A nanobody against a Dabb family protein

Our target is a Dabb family protein from Mycolicibacterium, or possibly one domain of it. Its sequence is MPVAHVVTFTFKSNTPPESIAELSAALDELASETAALSYRHGADLNIRPGNADYSVTAVFEDEAAFNTYISSERHVQILHGLIEPLGENRSAVQFATTPYSFGHRIAYGPARPRALLD

The binder is a nanobody, and it starts as QVQLVESGGGLVQAGGSLRLSCAASGRTSLIITMGWFRQAPGKEREFVAAIYTISGSTYYADSVKGRFTISRDNAKNTVYLQMNSLKPEDTAVYYCAAALEGLRYSTSENYDYWGQGTQVTVSS

Predicted starting complex, target first:
């Protein structure tokens, strides 16, 4: 069962830009070392007020793959050396995803566009 | 938990070169930043150079840019400071330092572990 992993966090006030840049570069290295089905991260675009500052979103093939990632030496180094010192708040969730996550996205009646049936 | 040992200091003529080494041992896996600081007699300790262990990004004090190069070897437990075009004002005790947190790489208070220092003397 694939596992989705989503983390958002905000930076402490007066966080140096170069520390944020190092976090981004470090997460690029972690992504390249990780056997995730997908791994993405980035700064908030400031499209809406009240958002967090940064996010990591990834999908692992199963819970065992997620556990290998979360306990990996590189992840632990980044967590304790960058995420925790730079971060003010952090929220995280892991949830099960299936090949048919859109299964309830069935036809909404005869006139629905086919694109909504995927 | 982490021990740092510097080597490579000594006496050198102005315009010369030295290479300092810093070997880290112990629980080194959480080190995020390594750096070099120096202290001349009667002066405060000042930042020289730093390297982030994950990205390899390097930063230098303005007074040493273009002359000094910080690097790490493939083992990632040893950092070097290659010092070229040395000047008498580079005379100081050079300290290796390591930090568990990647905030403010140029601030000595950010660093958790320190070596004992190695003397560099640049004669006219």

The site is mostly helical. Numbering each chain sequentially, without an antibody scheme, it covers target residues E18 to E29 on one side and R74 to L86 on the other, with N14 and P16 in an adjoining loop. All three binder CDRs reach it. Every structure and every change in binding here is computed, not measured.

We begin with L103P, in CDR3. Set against the starting design, its predicted binding is superior. The leucine lay against target P16, whereas the proline rests on P85 and L86, a nonpolar patch that plausibly suits its ring. Elsewhere, binder S57 and Y59 gain hydrogen bonds to target E22, and Y105 to E18, while S55 and G102 lose backbone bonds. The benefit may therefore come from the loops resettling. We keep P103.

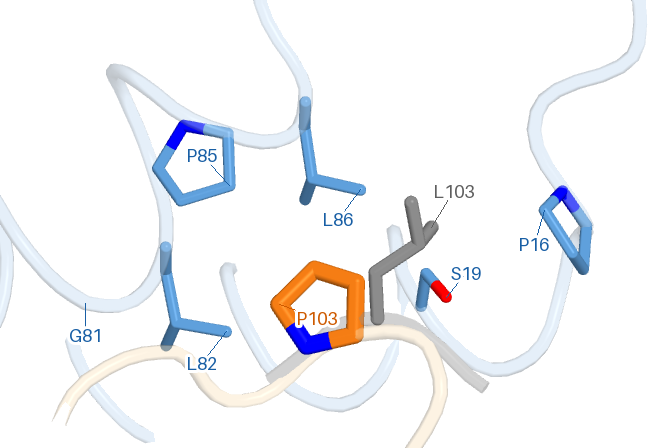
L103P near target P16, P85 and L86, with the old side chain gray, the new one orange and target residues blue. Here and below, any dashes link polar atoms that lie close in one sampled model; the text follows the consensus of the predictions, so the two can differ.

Next comes I54Y/P103I, which improves predicted binding relative to the best design so far. In CDR2, I54 touched target A26, E29, R74, Q77 and I78. The tyrosine gives up I78 but extends to E22 and A25, hydrogen-bonds to R74 and Q77, and adds a backbone bond to E22. In CDR3, I103 keeps P85, leaves L86 and makes a backbone bond to S19. This mutant alone cannot divide the credit, and both substitutions go forward.

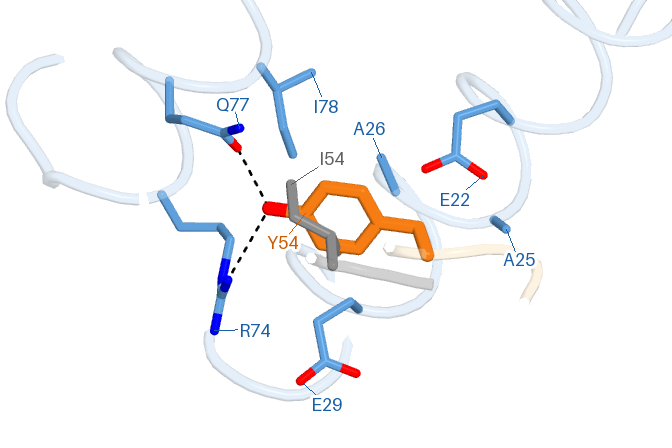
I54Y among target E22, A25, A26, E29, R74, Q77 and I78.

Once E101K is introduced in CDR3, the modelled interaction strengthens. Glutamate and lysine both lean on target P85, and the only contact gained is between binder I32 and target G81, so contacts explain little. Reversing the charge may suit a site with several glutamates, although no salt bridge appears. K101 joins the best design so far.

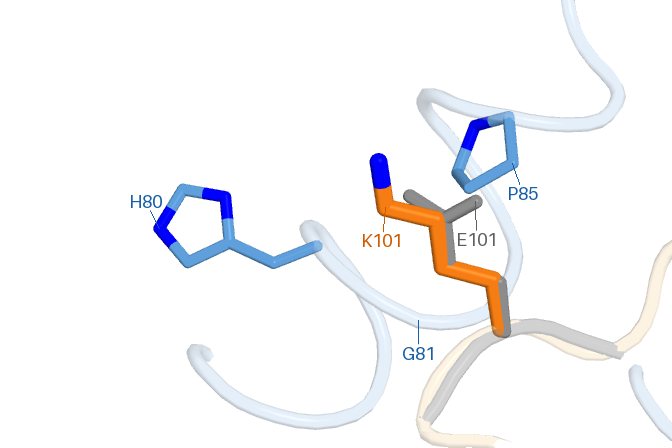
E101K beside target H80, G81 and P85.

After Y105P, the binder is predicted to hold the target more loosely than the best design so far. The CDR3 tyrosine lay against target E18, and proline finds no lasting partner. The backbone bond from binder I103 to target S19 also goes, despite new contacts from CDR1 and CDR2. Proline probably lacks the reach and may constrain the loop. Y105 stays.

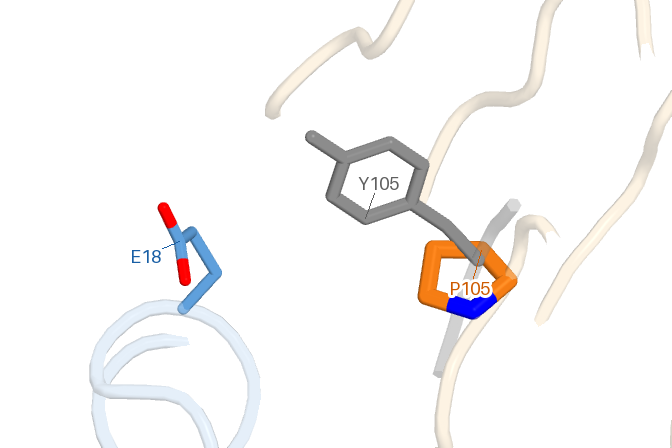
Y105P beside target E18.

With I103M, the binder is expected to perform like the best design so far. Methionine still meets target P85, though the backbone bond to S19 disappears. Another nonpolar side chain seems to serve here, and that bond looks dispensable. We keep isoleucine.

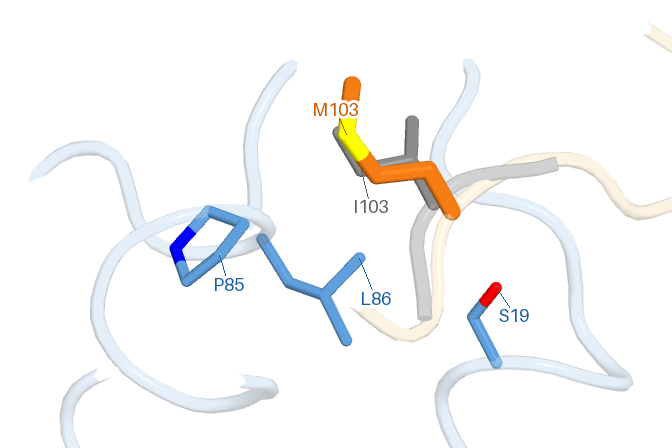
I103M with target S19, P85 and L86.

Now we set S55D, in CDR2, against the best design so far, and its predicted binding is far inferior. The serine hydrogen-bonds to target E22 through both side chain and backbone. The mutant cannot be placed reliably on the target, so we have no new contacts to read. Aspartate would, however, replace a hydroxyl donor with a negative charge beside a glutamate, and repulsion is a likely cause. Serine remains.

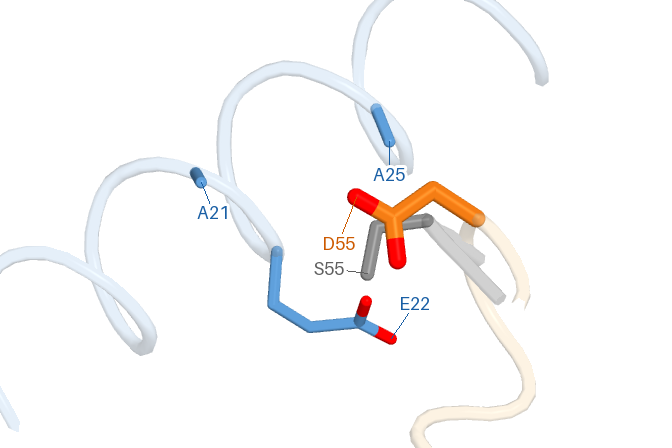
S55D laid onto the earlier design's pose, near target A21, E22 and A25.

The reversion Y54I greatly reduces predicted binding. Isoleucine regains target I78, but loses E22, A25 and the hydrogen bonds to R74 and Q77. Binder T53 also loses its backbone bond to E22. Because only position 54 changes, we can now credit the tyrosine in this background. Its ring and hydroxyl seem well matched to a surface mixing small alanines with long polar side chains, and we retain it.

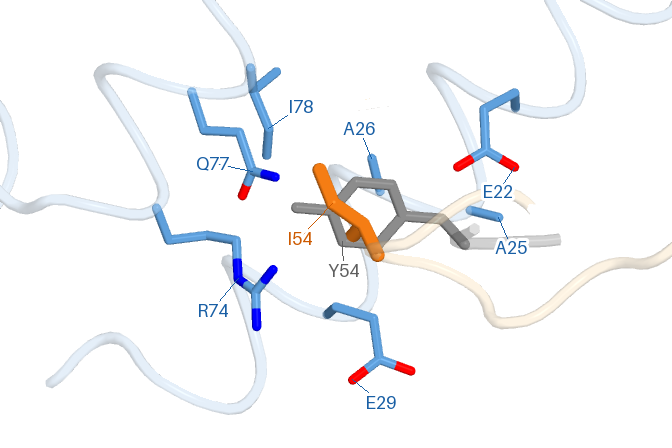
Y54I among target E22, A25, A26, E29, R74, Q77 and I78.

When K101R is introduced, the computed interaction is essentially unaltered. Arginine rests against target P85 just as lysine does. Both are long and positive, which fits the idea that charge matters here more than the exact end group. Lysine stays.

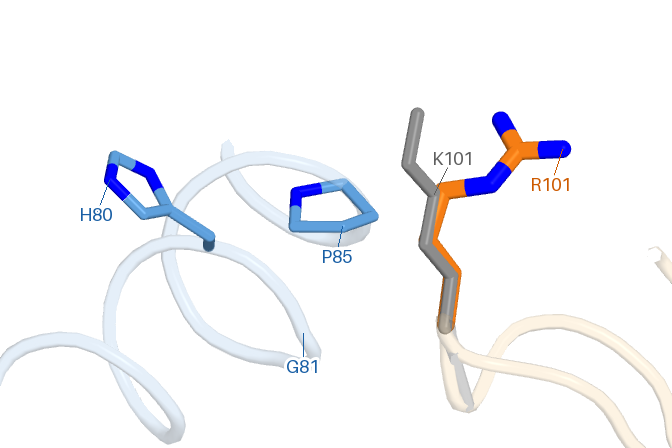
K101R beside target H80, G81 and P85.

After G56H, in CDR2, the binder is predicted to hold on about as tightly as the best design so far. Glycine only grazed target E22, and histidine makes no persistent contact. There appears to be room for a larger residue but little for it to do, so we keep glycine.

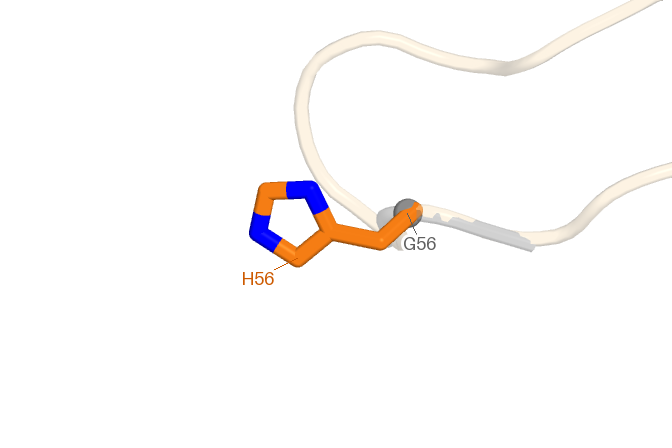
G56H, with no target residue close enough to be drawn.

With S55A/Y59F, the binder is predicted to underperform the best design so far by a wide margin. Each substitution removes a CDR2 hydroxyl. S55 had bonded to target E22 and Y59 had touched E18, but neither replacement stays in contact. The binder moves on the target, and CDR3 loses its bond to S19 and the hold of R104 on N14 and P16. Losing the serine's anchor is a plausible cause, but we cannot separate the two substitutions. Neither is kept.

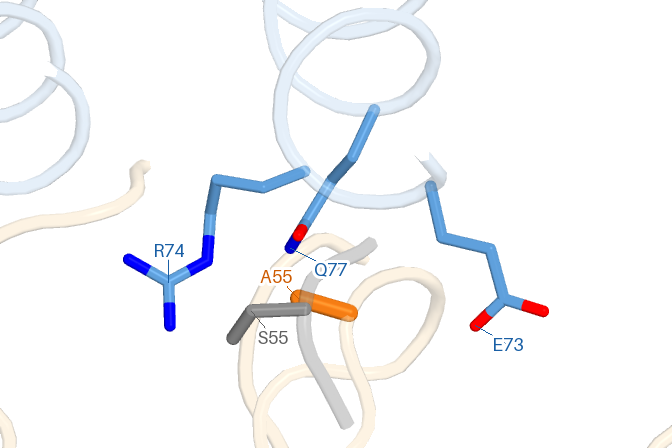
S55A, with the old binder laid onto the new pose, near target E73, R74 and Q77.

Back in CDR3, we compare I103V with the best design so far, and predicted binding is indistinguishable. The shorter valine only brushes target S19, P85 and L86, where isoleucine sat against P85 and bonded to S19. Close packing at this position apparently adds little. I103 remains.

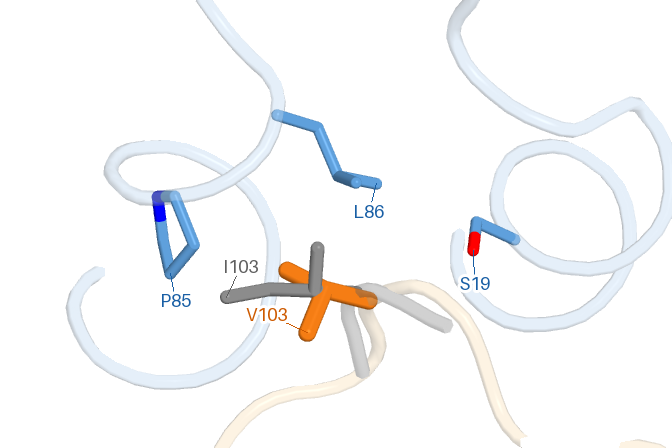
I103V with target S19, P85 and L86.

Y105R sharply reduces computed binding. We might expect arginine to pair with target E18, yet it forms no stable contact, and the tyrosine's packing there is gone. As with proline, binder I103 loses its bond to target S19, and binder I32 leaves target G81. Both results suggest that the aromatic ring helps seat CDR3, so it stays.

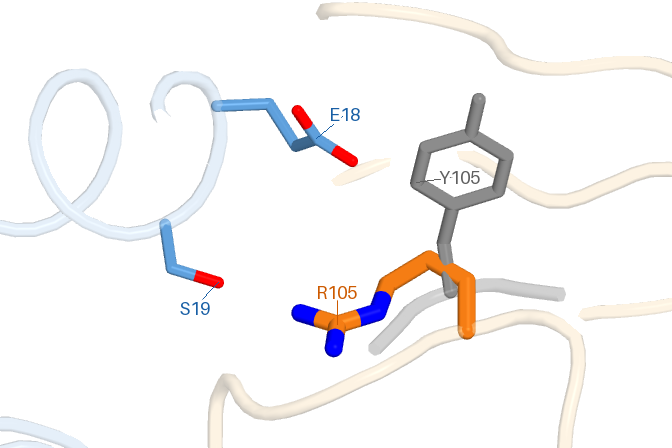
Y105R near target E18 and S19.

Once I32S is introduced in CDR1, the predicted interaction weakens greatly. Isoleucine touched target E22, G81 and L82, bridging both sides of the site. The serine mutant has no dependable bound arrangement to inspect. A small polar residue probably leaves that space unfilled and the nonpolar L82 uncovered. We keep I32.

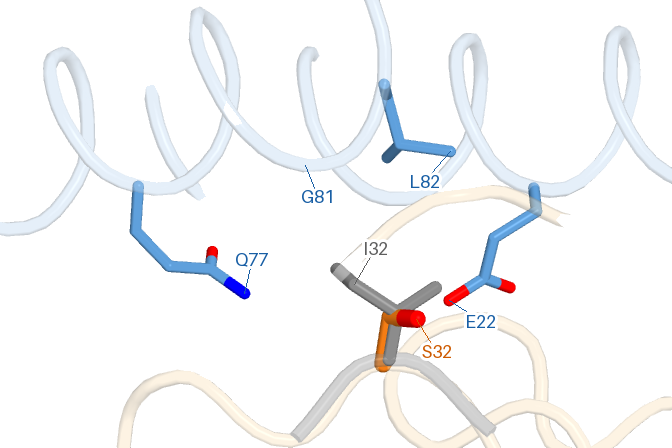
I32S laid onto the earlier design's pose, near target E22, Q77, G81 and L82.

After S29L/Y52H, the binder is expected to hold the target far more loosely than the best design so far. In CDR1, serine only skimmed target Q77, while leucine touches E73 and makes a backbone bond to Q77. In CDR2, histidine meets E18 and E22 just as tyrosine did. These contacts do not explain the loss, and we cannot assign it to either substitution. Both are dropped.

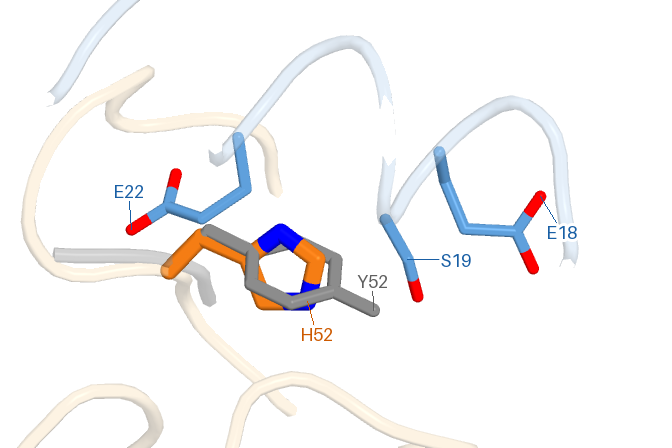
Y52H near target E18, S19 and E22.

With Y54W, the binder falls far short of the best design so far in predicted binding. Tryptophan keeps the backbone bond to target E22 and most of the packing, but loses touch with Q77 and no longer hydrogen-bonds to R74. Like isoleucine, it lacks the hydroxyl, which suggests that covering this surface is not enough without a well-placed polar tip. Tyrosine stays.

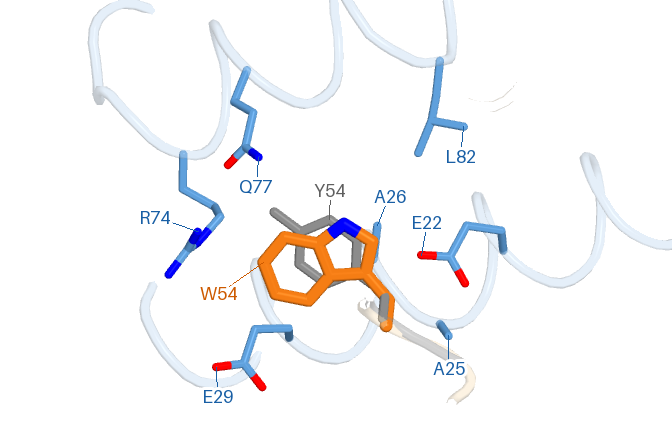
Y54W among target E22, A25, A26, E29, R74, Q77 and L82.

The best design overall is thus I54Y/E101K/L103I relative to the start. It is predicted to bind far better than the starting nanobody, with a confidently modelled interface. Its sequence is QVQLVESGGGLVQAGGSLRLSCAASGRTSLIITMGWFRQAPGKEREFVAAIYTYSGSTYYADSVKGRFTISRDNAKNTVYLQMNSLKPEDTAVYYCAAALKGIRYSTSENYDYWGQGTQVTVSS

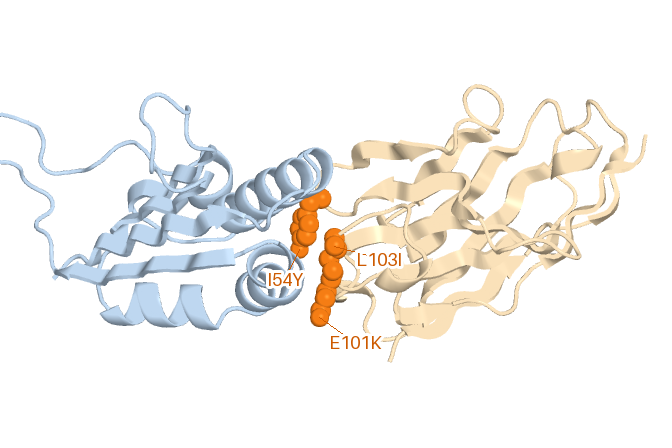
The final complex, target pale blue and binder pale orange, with side chains that differ from the start as orange spheres.

So what does this target want from a binder? The predictions favor a CDR2 built around target E22, with tyrosine at binder position 54 reaching across to R74 and Q77, and a small hydrogen-bond donor, serine, at 55. They favor a nonpolar side chain at 32 against target G81 and L82, a positive one at 101 beside P85, and tyrosine at 105 against E18. Binder position 103 accepts isoleucine, methionine or valine, and 56 tolerates histidine. Binder G102 and R104 also hydrogen-bond to the target, but were never varied.

The predictions argue against acidic residues at binder positions 55 and 101, serine at 32, isoleucine or tryptophan at 54, and proline or arginine at 105. They also disfavor S55A/Y59F and S29L/Y52H, though only as pairs.